# Reading a nanobody interface on a STAS domain

Target, a STAS domain-containing protein from Planctomycetaceae: MYSCNKQGAISIIEGTDALALDYLEEIGGLFDECLNSGQPKIVFSFKNTPLVDSAGLEWLLDALEKCLISGGNLKLAAPNPLCEDILRITGFLSRFEVYPDTLSAVGSYTR

Starting nanobody: DVQLVESGGGLVHPGGSLRLSCAASGRTSSDDIMGWFRQAPGKDREFVAAISESGDKLYYADSVQGRFTISRDNDKNSVYLQMNSLKPEDTAVYYCAAFTFYDGRTYKDATVYWGRGTQVTVSS

The predicted pose of the binder on its target:
Amino acid sequence: MYSCNKQGAISIIEGTDALALDYLEEIGGLFDECLNSGQPKIVFSFKNTPLVDSAGLEWLLDALEKCLISGGNLKLAAPNPLCEDILRITGFLSRFEVYPDTLSAVGSYTR
Amino acid sequence: DVQLVESGGGLVHPGGSLRLSCAASGRTSSDDIMGWFRQAPGKDREFVAAISESGDKLYYADSVQGRFTISRDNDKNSVYLQMNSLKPEDTAVYYCAAFTFYDGRTYKDATVYWGRGTQVTVSS
């Protein structure tokens, strides 16, 4: 299950399910709601996300591009070591700002 | 396609040990990561442990760190989970997973393959 929480102008998407094909419709719906408020400042937190596959990675890249087109950003937080290595091996790690925890990712927007 | 077959599950008393095995067949790559996930009744599937193709990187969930040991035998294309000091909360269906990486146009594709699962029950 995924949810979106606000901290000021910053939206935090977080869940316990894999970032994978079966869950992308739910995540996409939450993300679309976050896009509706001007320059989106979004954090995707991997804190409780057990894995990511290619469908999830493609979704992240598409979501990042949507944010960038609107003058905002999508930043990643708290990947477990497996998810971090999947991002690294696939070459996706270099496209995102990645932070060790959600607080750090949120803080990066206030500078 | 990769096919995964788990074995070694069963019933064990608290404090006991079990060793799970997972044999992989089909297409794999030199970057493959293999591991174990588990799902208890009424809960989401959760990460347990994983190991890189070379064996140099070992990944463990906090809840199993120090009690479970993952290893692999590349000659048999197999991964093993040694589970020691088992607790009732370790009761779950354990699924083998393989993360296989293929060259894509811009980025490598990551595909996850799943086994059918093996039941582990820790009970008095």

The target site combines helical stretches around Ser54–Leu61 and Pro81–Arg95 with loop residues, including Pro50–Asp53. It is largely hydrophobic, with charged groups such as Glu58 and Asp85. Numbering runs sequentially along each chain, not by an antibody scheme.

All structures here are computed, and every binding outcome is inferred from them without any measurement. Each variant substitutes nanobody residues in the incumbent, the best design so far, and is compared with it.

## CDR3 and the neighbouring loops

Does Phe99→Ile + Asp109→Arg gain or lose affinity for the target?

It gains predicted affinity and becomes the incumbent. Ile99 keeps the phenylalanine's packing against target Leu51, Leu82 and Ile86. Asp109 sits near the like-charged target Glu58, whereas Arg109 forms a salt bridge with it and touches target Ser54. Turning repulsion into attraction is a plausible cause, though the two substitutions are not separated.

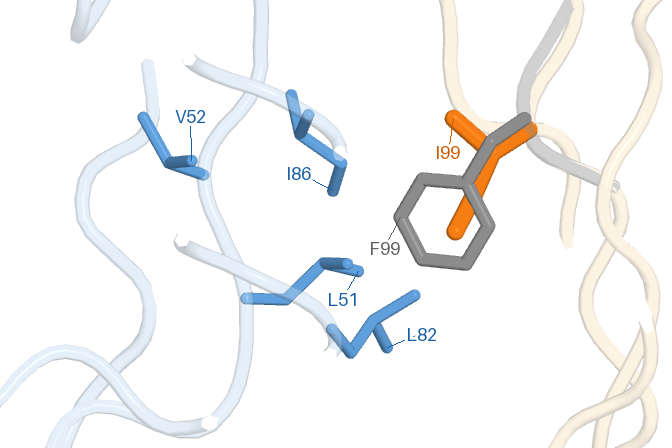
Phe99→Ile beside target Leu51, Leu82 and Ile86, with the old side chain gray, the new one orange and target residues blue. Dashes in these pictures mark polar contacts in a single prediction; only those that persist from model to model count as bonds in the text.

How does Lys57→Tyr + Ala110→Ser affect the thermodynamic favourability of binding?

Predicted favourability drops sharply, and the variant has no reliable placement on the target. In the incumbent, Lys57 in CDR2 pairs with target Asp85, and Ala110 hydrogen-bonds through its backbone to target Ser54. Tyrosine cannot make that salt bridge, and serine adds polarity near hydrophobic residues; either might matter.

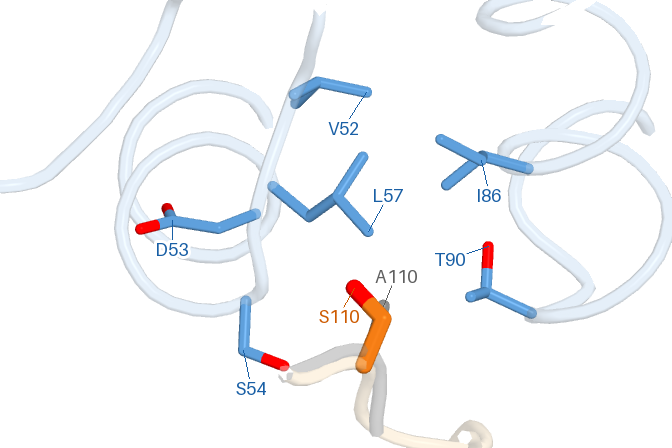
Ala110→Ser with target Asp53, Ser54, Ile86 and Thr90.

Is Tyr59→Asp + Tyr107→Trp beneficial, detrimental or neutral?

Detrimental, by prediction. Tyr59 lies against target Pro81, Leu82 and Asp85 and hydrogen-bonds to Asp85. Asp59 retains only the Pro81 contact and puts a negative charge beside Asp85. Trp107 extends the tyrosine's packing on target Glu58 and Phe92 to Leu61 and Arg95, but loses its hydrogen bond to Glu58.

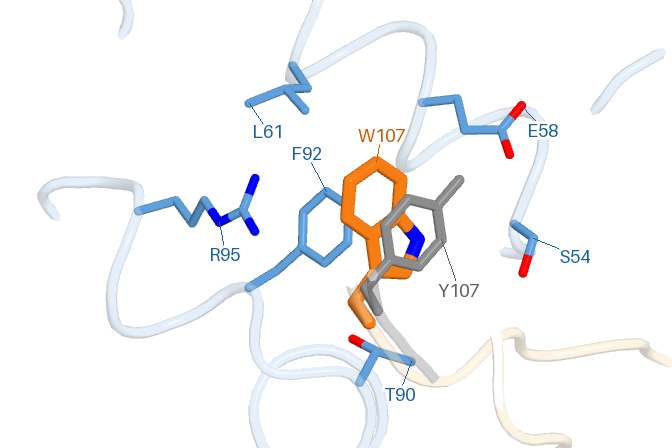
Tyr107→Trp with target Glu58, Leu61, Phe92 and Arg95.

Does Ile33→Leu + Phe101→Val raise or lower affinity?

Predicted affinity falls steeply, with no dependable binding geometry. Ile33 in CDR1 normally rests on target Leu82, while Phe101 covers target Ile86, Ile89 and Thr90. Valine may be too short to span that patch, although the reshaped side chain at 33 could contribute.

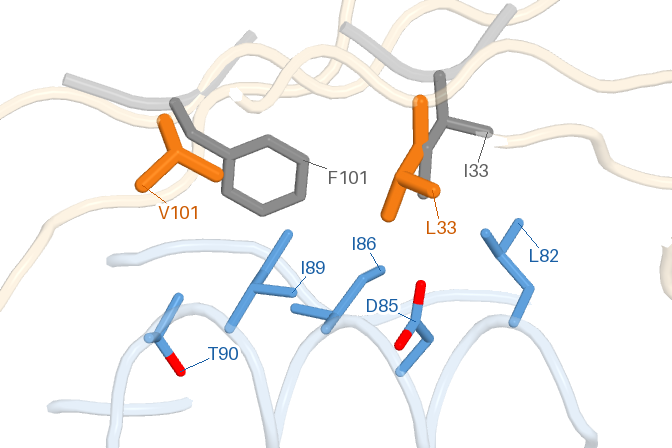
Ile33→Leu + Phe101→Val with target Leu82, Ile86, Ile89 and Thr90.

What does Lys108→Arg + Ala110→Val do to the favourability of binding?

It goes up in the model, and this variant is the new incumbent. Val110 keeps alanine's backbone hydrogen bonds to target Ser54 and adds packing against target Asp53, Ser54, Ile86 and Thr90, suggesting that it fills spare room. Arg108 leans on target Thr90, where Lys108 makes a backbone hydrogen bond.

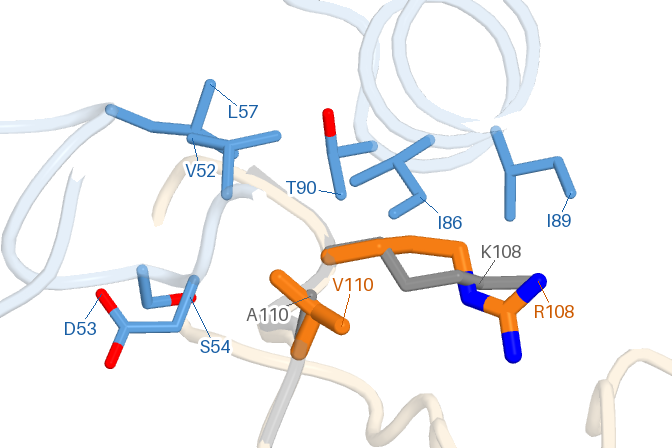
Lys108→Arg + Ala110→Val with target Asp53, Ser54, Ile86 and Thr90.

Which describes Tyr59→Thr + Val110→Ile: beneficial, detrimental or neutral?

Strongly detrimental, as computed. Thr59 still touches target Pro81 but gives up the tyrosine's contacts with Leu82 and Asp85. Ile110 loses target Thr90 and its backbone-to-backbone bond with Ser54, and binder Arg108 also leaves Thr90. Threonine may be too short and isoleucine slightly too bulky.

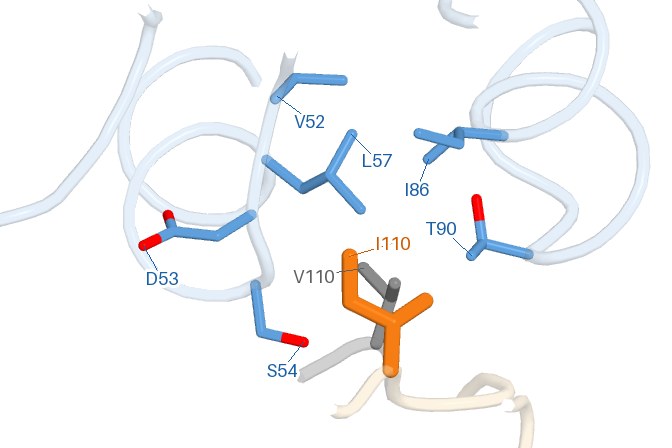
Val110→Ile with target Asp53, Ser54, Ile86 and Thr90.

## Around target Leu82, Ile86 and Phe92

Is affinity gained or lost with Ala50→Met + Phe101→His?

Much is predicted to be lost, and no trustworthy complex emerges. Binder Ala50 only grazes target Leu82, so methionine may crowd that spot. Histidine keeps a ring at 101 but is smaller and more polar, probably a poorer match for target Ile86 and Ile89.

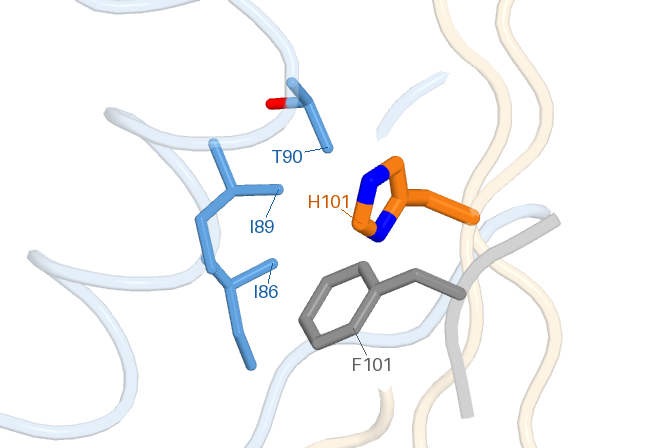
Phe101→His with target Ile86, Ile89 and Thr90.

How does the favourability of binding respond to Phe101→Ser + Tyr107→Ile?

It falls greatly in the prediction, leaving the binder's position uncertain. Serine removes the ring that covers target Ile86, Ile89 and Thr90. Isoleucine replaces a tyrosine that, in this incumbent, lies on target Leu61 and Phe92. The lost hydrophobic surface at 101 is a likely culprit, but is not isolated.

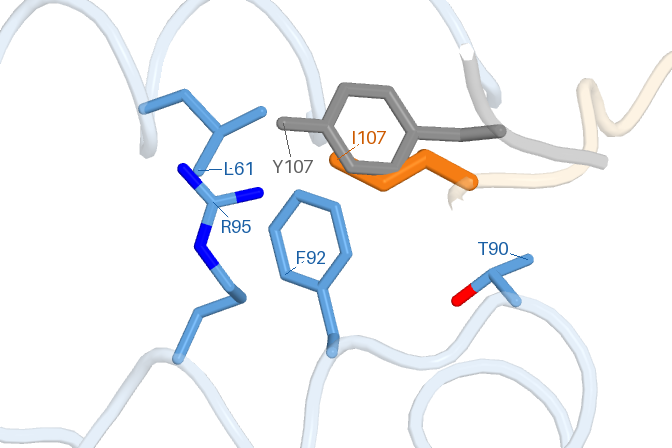
Tyr107→Ile with target Leu61, Phe92 and Arg95.

Does Ala50→Val + Ile99→Leu count as beneficial, detrimental or neutral?

The model finds it highly detrimental. Val50 makes fuller contact with target Leu82 than alanine does. However, Leu99 loses target Leu51 while keeping Leu82 and Ile86, and binder Val110 comes away from Ile86. Leucine and isoleucine are the same size, so shape may matter here, as may added bulk at 50.

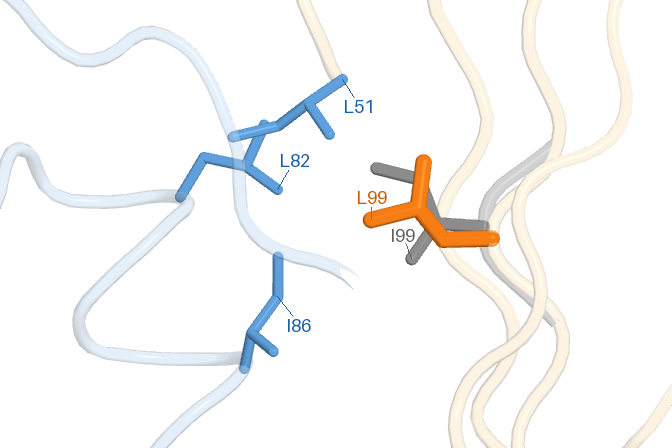
Ile99→Leu with target Leu51, Leu82 and Ile86.

Does the Ile33→Val + Val110→Gln variant gain or lose affinity?

It loses a great deal of predicted affinity and has no credible docked arrangement. Valine shortens the side chain that reaches target Leu82. Glutamine brings a long, polar group to the place Val110 occupies between target Ser54, Ile86 and Thr90, where it may not fit.

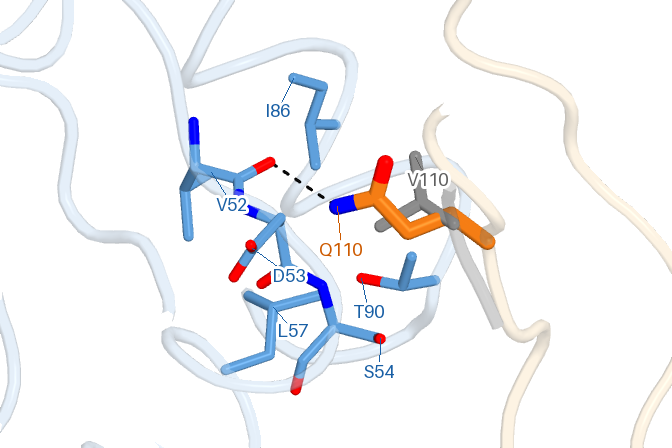
Val110→Gln with target Ser54, Ile86 and Thr90.

What happens to the favourability of binding with Asp31→Asn + Tyr107→Trp?

It is predicted to go down. Asp31 in CDR1 merely brushes target Ile89, and Asn31 has no consistent contact. Trp107 keeps target Phe92 but loses Leu61, while binder Ala50 settles against target Leu82. Both variants containing Trp107 fall behind, hinting that a larger ring is no advantage.

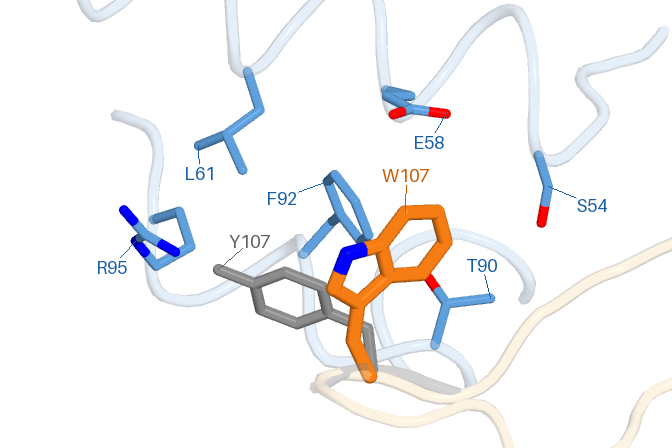
Tyr107→Trp with target Leu61, Phe92 and Arg95.

## Target Glu58, Asp85 and their surroundings

Is Thr28→Ile + Arg109→Asp a beneficial, detrimental or neutral change?

Very detrimental, according to the prediction. Neither residue at 28 holds a contact with the target, which points toward position 109. Aspartate gives up the salt bridge to target Glu58 and only skims Ser54. Binder Val110 loses target Ile86 and Thr90, and binder Tyr59 loses target Leu82, although binder Phe37 gains it.

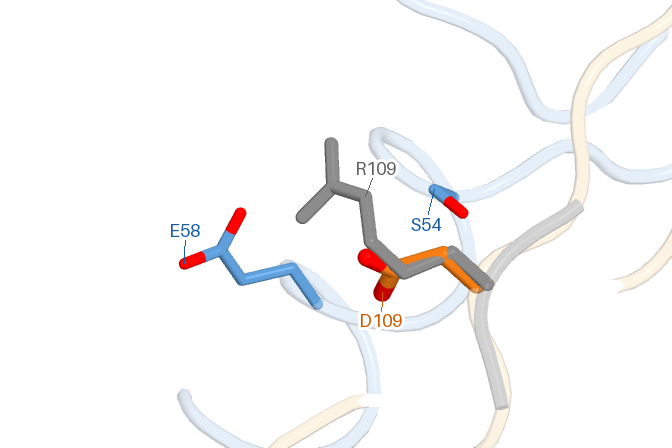
Arg109→Asp with target Ser54 and Glu58.

Does affinity rise or fall with Ile33→Leu + Tyr107→Glu?

Modelled affinity falls. Leu33 has only a faint hold on target Leu82, which binder Phe37 now touches. Glu107 keeps target Phe92 but loses Leu61 and brings a negative charge close to target Glu58. Looser packing and repulsion could both contribute.

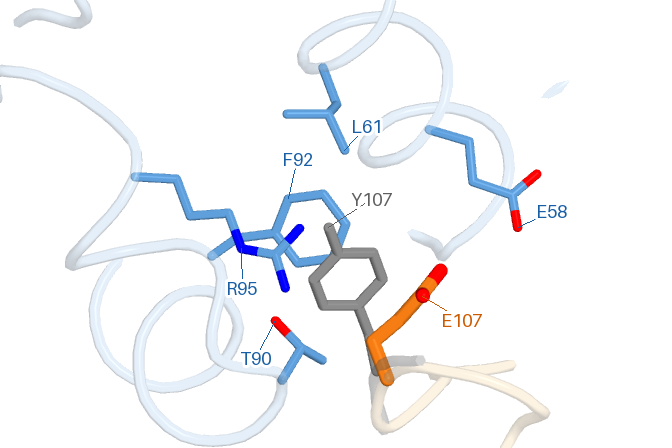
Tyr107→Glu with target Glu58, Leu61 and Phe92.

How is the favourability of binding affected by Ala50→Trp + Lys57→Tyr?

The computed value goes far down. Trp50 reaches target Pro81 and Leu82, but binder Phe47 and Tyr59 both lose Leu82, as though displaced. Target Asp85 loses its hydrogen bond from Tyr59 and its salt bridge from Lys57, and Tyr57 makes no lasting contact in exchange.

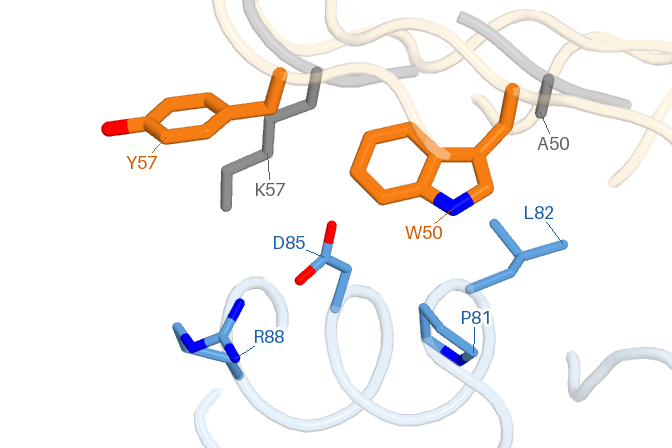
Ala50→Trp + Lys57→Tyr with target Pro81, Leu82 and Asp85.

Would Glu53→Arg + Tyr107→Leu be beneficial, detrimental or neutral?

Beneficial, by prediction, so it takes over as incumbent. Leu107 trades the tyrosine's contact with target Leu61 for Gly91 and Arg95, while staying on Phe92. A compact hydrophobic side chain may suit this edge. Binder position 53 has no stable contact before or after, so contacts cannot explain any benefit from its charge reversal.

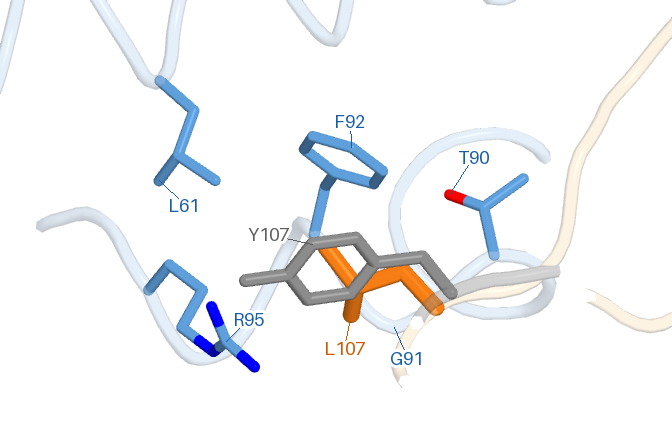
Tyr107→Leu with target Gly91, Phe92 and Arg95.

Does Phe101→Asp + Leu107→Ser gain or lose affinity?

It suffers a large predicted loss, and the complex cannot be modelled convincingly. Both hydrophobic side chains become small and polar. Aspartate puts a charge where Phe101 meets target Ile86 and Ile89, and serine probably cannot cover target Gly91, Phe92 and Arg95 as leucine does.

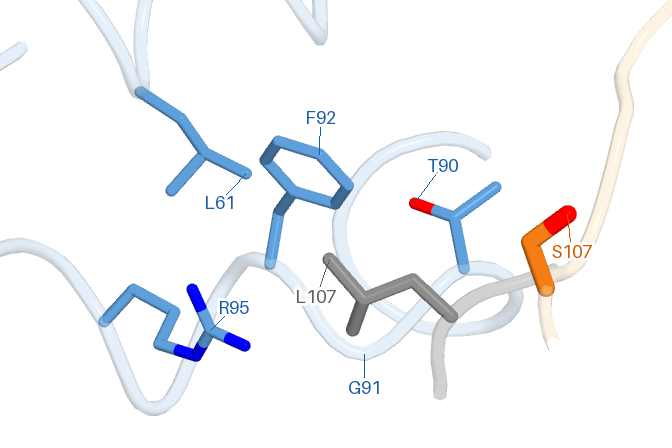
Leu107→Ser with target Gly91, Phe92 and Arg95.

Does Phe101→Met + Arg109→Lys make binding more or less favourable?

Much less, in the model, although both substitutions look conservative. Met101 keeps target Ile89 but loses Ile86 and Thr90. Lys109, despite its charge, misses the salt bridge to target Glu58 and only grazes Ser54. Binder Leu107 also loses target Arg95, and binder Val110 its packing on Ser54. Ring shape and arginine's reach may both matter.

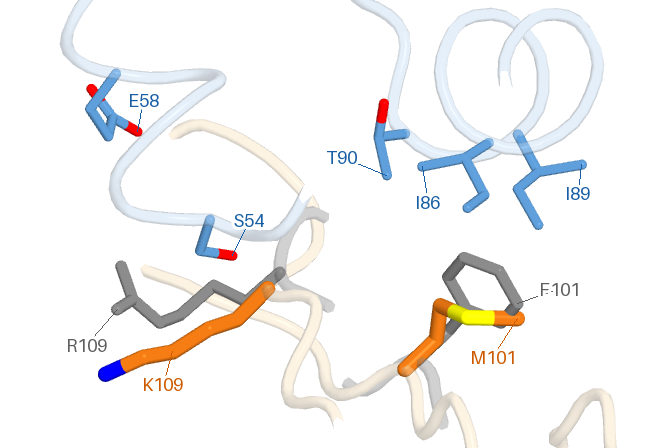
Phe101→Met + Arg109→Lys with target Glu58, Ile86, Ile89 and Thr90.

## The whole interface

The best design carries Glu53→Arg + Phe99→Ile + Tyr107→Leu + Lys108→Arg + Asp109→Arg + Ala110→Val. It is predicted to bind far better than the start, with a confidently modelled interface.

Final nanobody: DVQLVESGGGLVHPGGSLRLSCAASGRTSSDDIMGWFRQAPGKDREFVAAISRSGDKLYYADSVQGRFTISRDNDKNSVYLQMNSLKPEDTAVYYCAAITFYDGRTLRRVTVYWGRGTQVTVSS

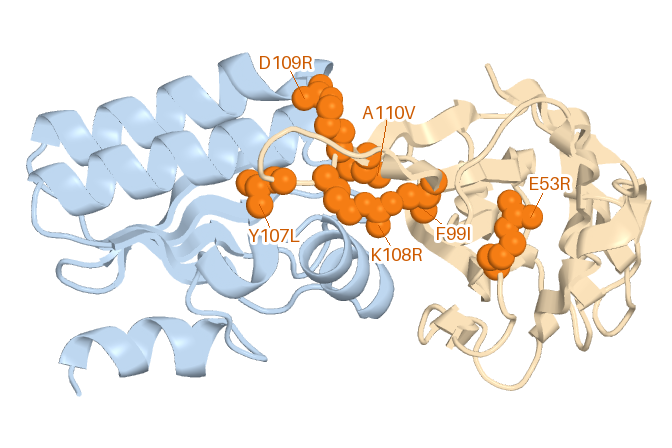
The final complex, with the target pale blue, the binder pale orange and side chains that differ from the start as orange spheres.

What does this target want from a binder?

The predictions favour closely fitted hydrophobic side chains, though paired substitutions make each preference an inference. CDR3 supplies Ile99 against target Leu51, Leu82 and Ile86; Phe101 across Ile86, Ile89 and Thr90; and Leu107 beside Phe92. Val110 fits between target Ser54 and Thr90 while its backbone bonds to Ser54. Binder Ile33, Phe47 and a small Ala50 surround target Leu82, and framework Phe37 and Trp114 cover target Leu51.

The target's acids are best met by complementary partners: binder Arg109 for Glu58, and binder Lys57 and Tyr59 for Asp85. Binder Arg108 adds packing and a backbone hydrogen bond at target Thr90.

The predictions argue against acidic residues at binder positions 59, 107 and 109, extra bulk at 50, and anything larger or more polar than valine at 110. Every variant that replaces Phe101 fares far worse, and even look-alike swaps, such as leucine at 99 or lysine at 109, come with lost contacts.